Engineer: The target is a universal stress protein, with this sequence: MFKKILIPIDLTEVAISKPALDASMELALQSKGVLRLVTVETLLPASFMEYVPPEFDKSQEERASQALEQISAGLALPKDNISHAVRFGGIYVEILAEADEWGADLIVIGSHRPSMATYLIGSNAKTIVRHAKCSVLVIRA

The starting design is a 64-residue minibinder: MSDDDEKWILLVLKRPDLNSEWIIFIVWKGDKVTVTAYNVDTDVRFTKEYDADTFDVYKLLLSQ

The predicted pose of the binder on its target:
Amino acid sequence: MFKKILIPIDLTEVAISKPALDASMELALQSKGVLRLVTVETLLPASFMEYVPPEFDKSQEERASQALEQISAGLALPKDNISHAVRFGGIYVEILAEADEWGADLIVIGSHRPSMATYLIGSNAKTIVRHAKCSVLVIRA
Amino acid sequence: MSDDDEKWILLVLKRPDLNSEWIIFIVWKGDKVTVTAYNVDTDVRFTKEYDADTFDVYKLLLSQ
């Protein structure tokens, strides 16, 4: 179980993703599964797209892809067992779509919530937990 | 130390092949680990405590 693990990465706060990323790597290593890193970039409003050169979006995707490749290189998993995706749109919609399209059996997300004593999940984790068709692991470390 | 410093993991385990959903909550506090599991479909609940120095969270997660 847990053979296709999706790990969303916030490229603006990579260090905060590290406990979730480390757990995802260890799960994939022990399950002999595969890991996919996904990041979601913000879409520009349609009115701005008319004034933005076409290569701006390609450059943004290339920078995001390179960042995910650098993160992947630091993982102990074999390179053939790691992939990544850059998506554009609403964060939760695109994470859920990637999970469905890739066939993830687990989504791993980090939480900033310091305690589960009140059982309060941050808004990011709450949305994914409620709508995912696969299992979800939320980690605070 | 406050509750805000506790390490925790939440697993929402979905088994669509068994039409089953579990919520599994794991909390590290001091030298102990508490695992609470709740079946969403049957309301069955149990809790078990482990020693933190011998607890293997990945073995537990992958045994589901």

Where do they meet?

Analyst: The binder's first strand pairs with target S135 to R140 through backbone hydrogen bonds. Binder helix residues Y58, L61 and L62 lie against the target helix around L27 and the nearby target F2 and L137. All structures and binding effects here are computed, so they are presumably sensible estimates, but none is measured.

Engineer: With that design as the reference, what do the binder substitutions L11Y, F25V, L61R and L62V do?

Analyst: They give a large predicted loss. In the reference, binder L11, L61 and L62 cover target F2, L27 and L137, while F25 meets target M116. The mutant cannot be placed reliably, so I can only infer that this greasy patch resists added polarity and charge.

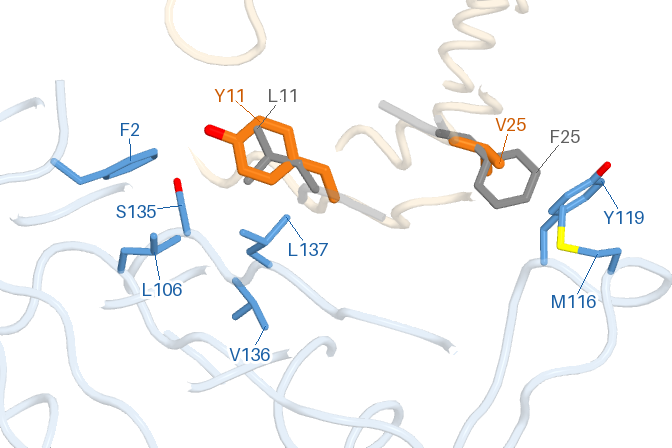
Binder L11Y and F25V near target F2, M116 and L137, with old side chains gray, new ones orange and target residues blue. Only one of the repeated predictions is pictured each time, with dashes for its possible hydrogen bonds; the description keeps to bonds found in a majority of the models.

Engineer: What about V12L, F25I and Y58H?

Analyst: A loss is predicted. Binder L12 reaches target V129, but I25 lets go of target M116, and H58 trades target A23 for Q30. The smaller, more polar histidine may cover the target helix less well, though its effect is not isolated.

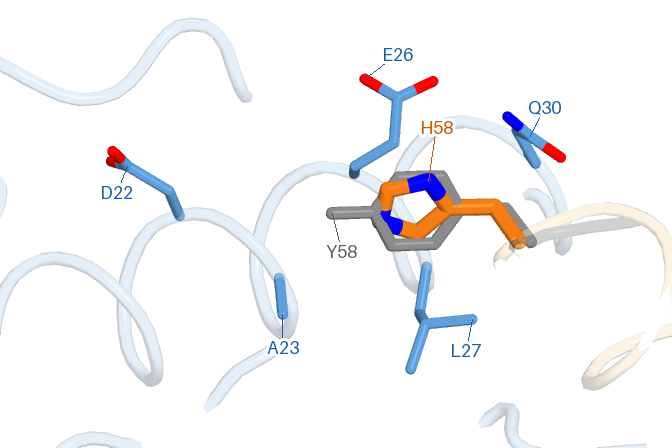
Binder Y58H beside target A23, E26, L27 and Q30.

Engineer: And D5T, W8F, V12W and K14S?

Analyst: This mutant suffers a large predicted loss. Binder W8 touches target S111, S115, M116, V138 and R140 and hydrogen-bonds to the target R113 backbone. Phenylalanine, smaller and without a ring NH, keeps only R140. Binder S14 also gives up target A132 and C134, so both ends of the strand probably loosen.

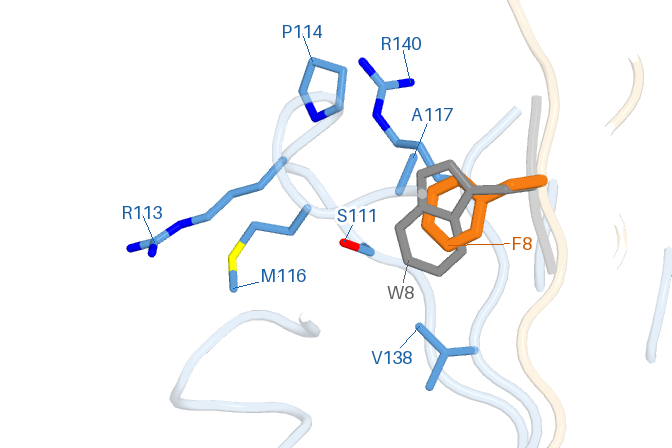
Binder W8F among target S111, R113, M116, V138 and R140.

Engineer: How do D4E, K7T, L11E and I23V fare?

Analyst: The prediction is a large loss, with no dependable binding arrangement. Binder L11 normally rests on target F2 and L137, where burying a carboxylate would be costly. That is a plausible cause, but the accompanying substitutions could contribute.

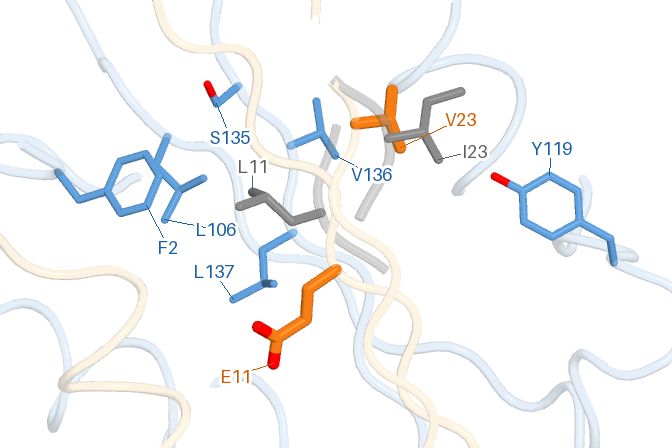
Binder L11E and I23V, laid onto the reference pose, near target F2, Y119 and L137.

Engineer: What happens with I9V, K14R and F25L?

Analyst: Predicted binding is essentially unchanged, so the reference stays. Binder V9 still meets target L137 and I139, and R14 adds a hydrogen bond to the target V129 backbone. Meanwhile, L25 leaves target M116 and W8 leaves target S111, which may offset that bond.

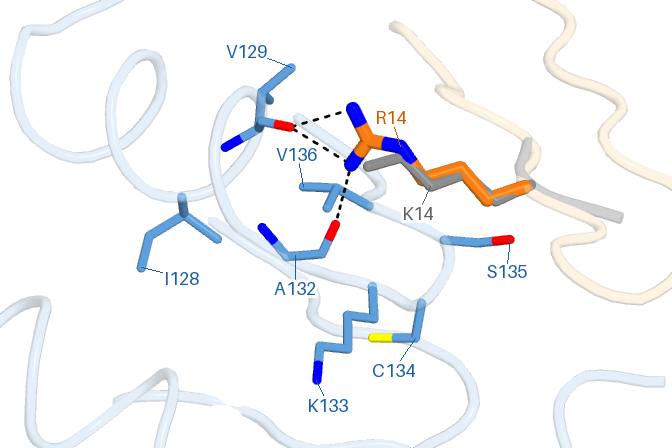
Binder K14R beside target V129, A132, C134 and S135.

Engineer: And M1S, I9G and F25L?

Analyst: There is no clear predicted change. Binder G9 only grazes the target where isoleucine lies on target L137 and I139, suggesting that this side chain is dispensable. Here L25 retains target M116, and binder position 1 stays off the interface.

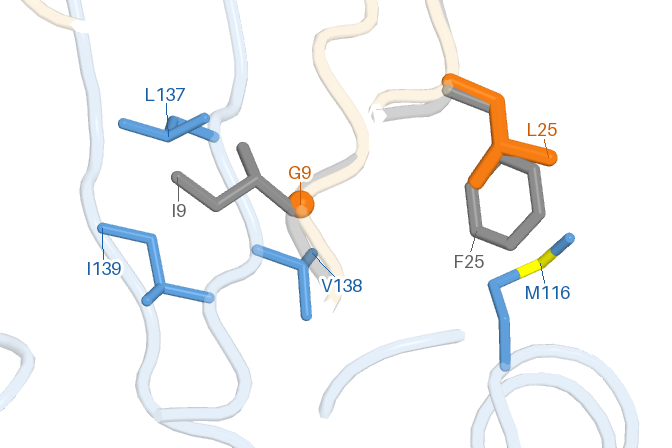
Binder I9G and F25L with target M116, L137 and I139.

Engineer: What do M1N, K14R and F46K give?

Analyst: A predicted gain, and this mutant becomes the reference. The lysine side chain at binder position 14 bonds to the target A132 backbone, whereas arginine reaches the backbones of target V129, A132 and C134. Its branched guanidinium suits the exposed carbonyls at a helix end. Binder N1 and K46 make no lasting contact, yet may matter, since the earlier mutant containing K14R only holds level.

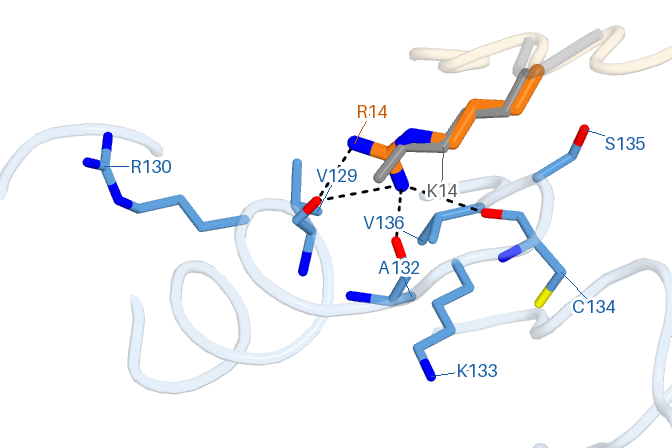
Binder K14R with target V129, A132 and C134.

Engineer: From there, what about K7P, R15N, F25L and L61I?

Analyst: The prediction stays level, and nothing is carried forward. Binder I61 keeps target L27 and L137 and picks up target F2, while L11 loses that same ring and P7 eases away from target A141. The hydrophobic coverage seems merely redistributed.

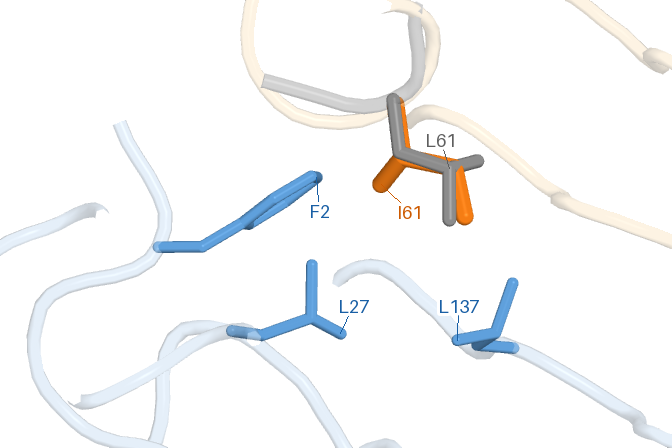
Binder L61I near target F2, L27 and L137.

Engineer: How about S2L, I9V, D41Q and L60F?

Analyst: They bring a predicted gain, and all enter the reference. The contacts do not explain it. Binder L2, Q41 and F60 have no persistent target partner, and V9 keeps target L137 but drops I139. Elsewhere, binder W8 loses its bond to target R113, and F25 parts from target M116.

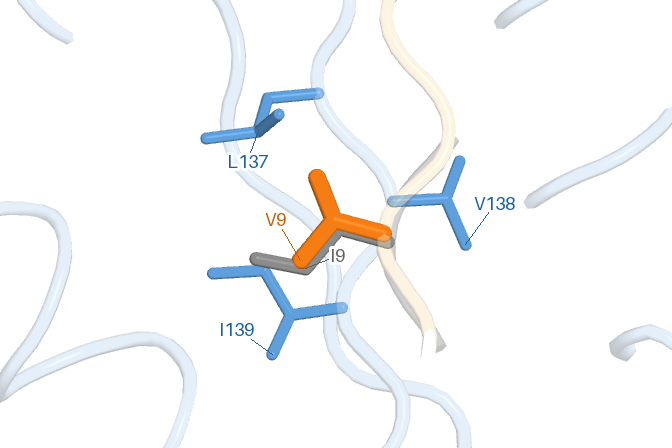
Binder I9V beside target L137, V138 and I139.

Engineer: What follows from D3E, D4Y, R14Y and R15M?

Analyst: The result is a predicted loss. Binder Y14 lies against target K133 and C134 and keeps the main-chain bond to target S135, but arginine's side-chain hydrogen bonds vanish. New contacts from binder Y4 to target S115 and R140 apparently fail to compensate.

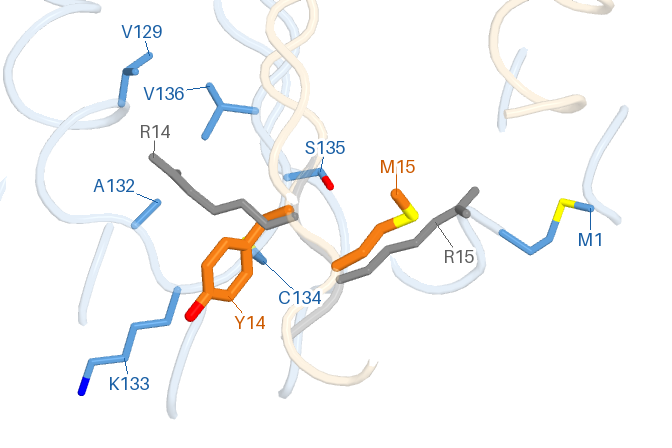
Binder R14Y and R15M near target M1, V129, K133 and C134.

Engineer: And D5W, E6Y and L62W?

Analyst: Here the predicted loss is large. Binder L62 sits against target F2, L27 and Q30, whereas tryptophan meets target M1, Q30 and S31. Binder L11 also loses target F2, and Y58 loses target L27, suggesting that the bulky ring disturbs the whole cluster. Binder Y6 exchanges a backbone bond to target R140 for contact with target T118, which may also count.

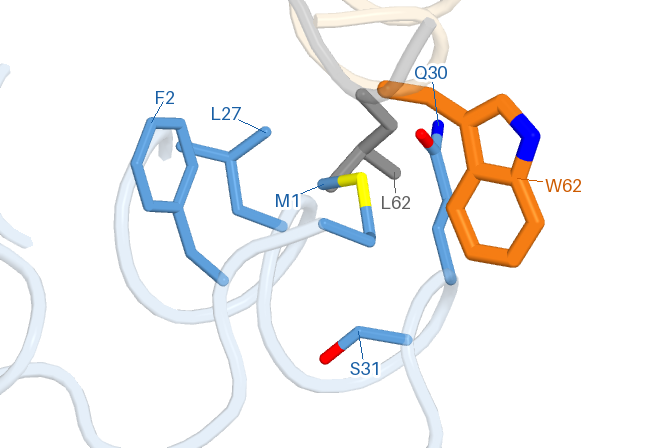
Binder L62W among target M1, F2, L27, Q30 and S31.

Engineer: What is the effect of D3G, D4E, E6R and K59V?

Analyst: Neither gain nor loss is predicted, and the reference stands. Binder R6 touches and hydrogen-bonds to target Y119, replacing the backbone bond to target R140 in what may be an even trade. The other substituted positions have little or no contact.

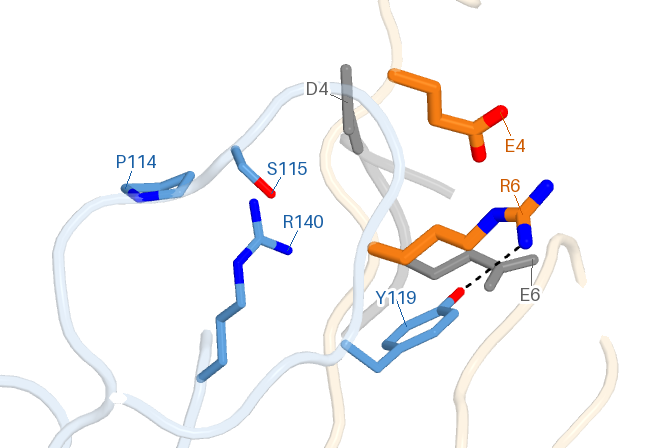
Binder E6R and D4E near target P114, S115, Y119 and R140.

Engineer: What about L10M, V12N, R14Y and L62V?

Analyst: That combination shows a predicted loss. Binder M10 and N12 preserve the pairing with target V138 and V136. However, Y14 again lacks arginine's bonds to the target backbone, and the shorter V62 no longer reaches target F2. Either could be responsible.

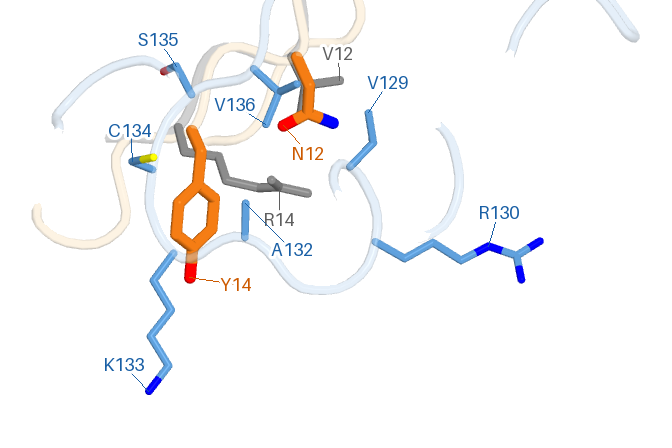
Binder R14Y and V12N with target V129, K133, C134 and V136.

Engineer: And K7Q, V9L and L61M?

Analyst: Predicted binding holds steady, so these are not kept. Binder L9 regains target I139, M61 meets target L27 and L137 just as leucine does, and Q7 still only brushes target R140. Conservative hydrophobic exchanges appear tolerated at binder positions 9 and 61.

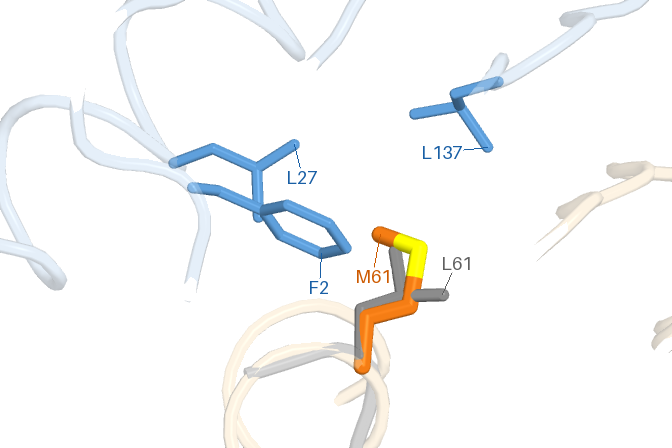
Binder L61M beside target F2, L27 and L137.

Engineer: How does the mutant with D4L, W8Y, L11V and L62E compare?

Analyst: It comes out as a predicted loss. Binder Y8 gives up target V138, V11 falls short of target F2, and E62 abandons target F2, L27 and Q30 for M1. Binder Y58 shifts toward target F2 and Q30, and D56 gains a hydrogen bond to target Q30, but that probably cannot replace the missing nonpolar packing.

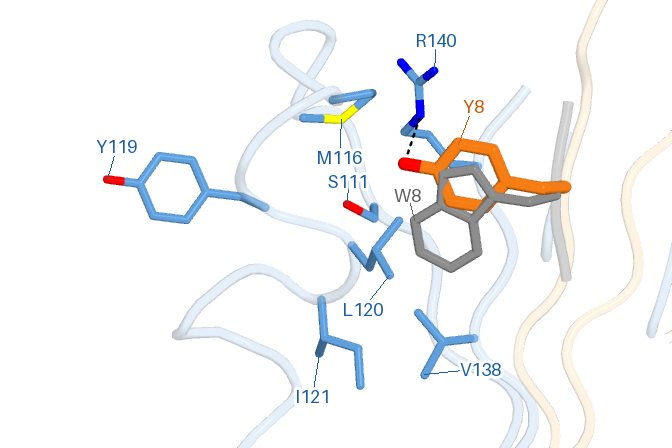
Binder W8Y among target S111, M116, V138 and R140.

Engineer: What do E6D, K7R, W22K and K48R do?

Analyst: A gain is predicted, making this mutant the reference. The contacts offer no clear reason. Binder D6 loses the backbone bond to target R140, R7 only skims target R140 and A141, and K22 and R48 have no stable contact with the target.

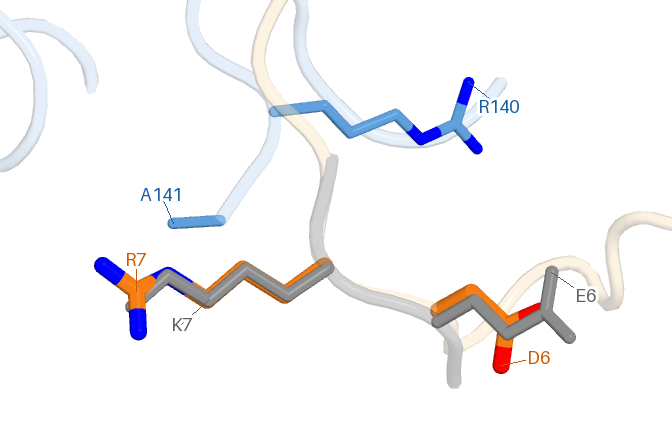
Binder E6D and K7R near target R140 and A141.

Engineer: Which design is best overall?

Analyst: That latest reference, a large predicted gain over the start: NLDDDDRWVLLVLRRPDLNSEKIIFIVWKGDKVTVTAYNVQTDVRKTREYDADTFDVYKFLLSQ

It carries M1N, S2L, E6D, K7R, I9V, K14R, W22K, D41Q, F46K, K48R and L60F, and its interface is modelled with confidence.

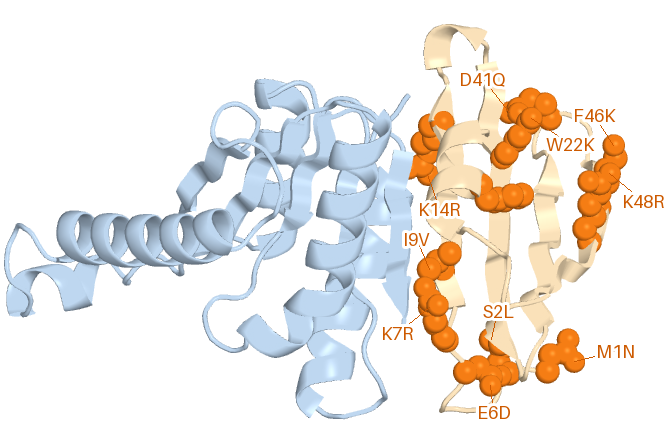
The whole final complex, with the target pale blue, the binder pale orange and side chains that differ from the start as orange spheres.

Engineer: So what does this target want from a binder?

Analyst: The predictions favor a strand whose backbone pairs with target R140, V138, V136 and S135 through binder positions 8, 10, 12 and 14. At one end they favor tryptophan at position 8, broad enough to cover target V138 and R140. At the other they favor arginine at position 14, donating hydrogen bonds to the backbones of target V129, A132 and C134.

They also favor a nonpolar cluster over target F2, L27 and L137, made of leucines at binder positions 11, 13 and 62 and a medium-sized hydrophobic residue at 61, with binder Y58 along the target helix. Binder position 9 is permissive, accepting even glycine.

Predicted losses accompany smaller rings at binder positions 8 and 58, serine or tyrosine at 14, and charged, shorter or bulkier replacements for the leucines at 11 and 62. Those are the substitutions to avoid, although each comes alongside others, so every single-position preference remains an inference.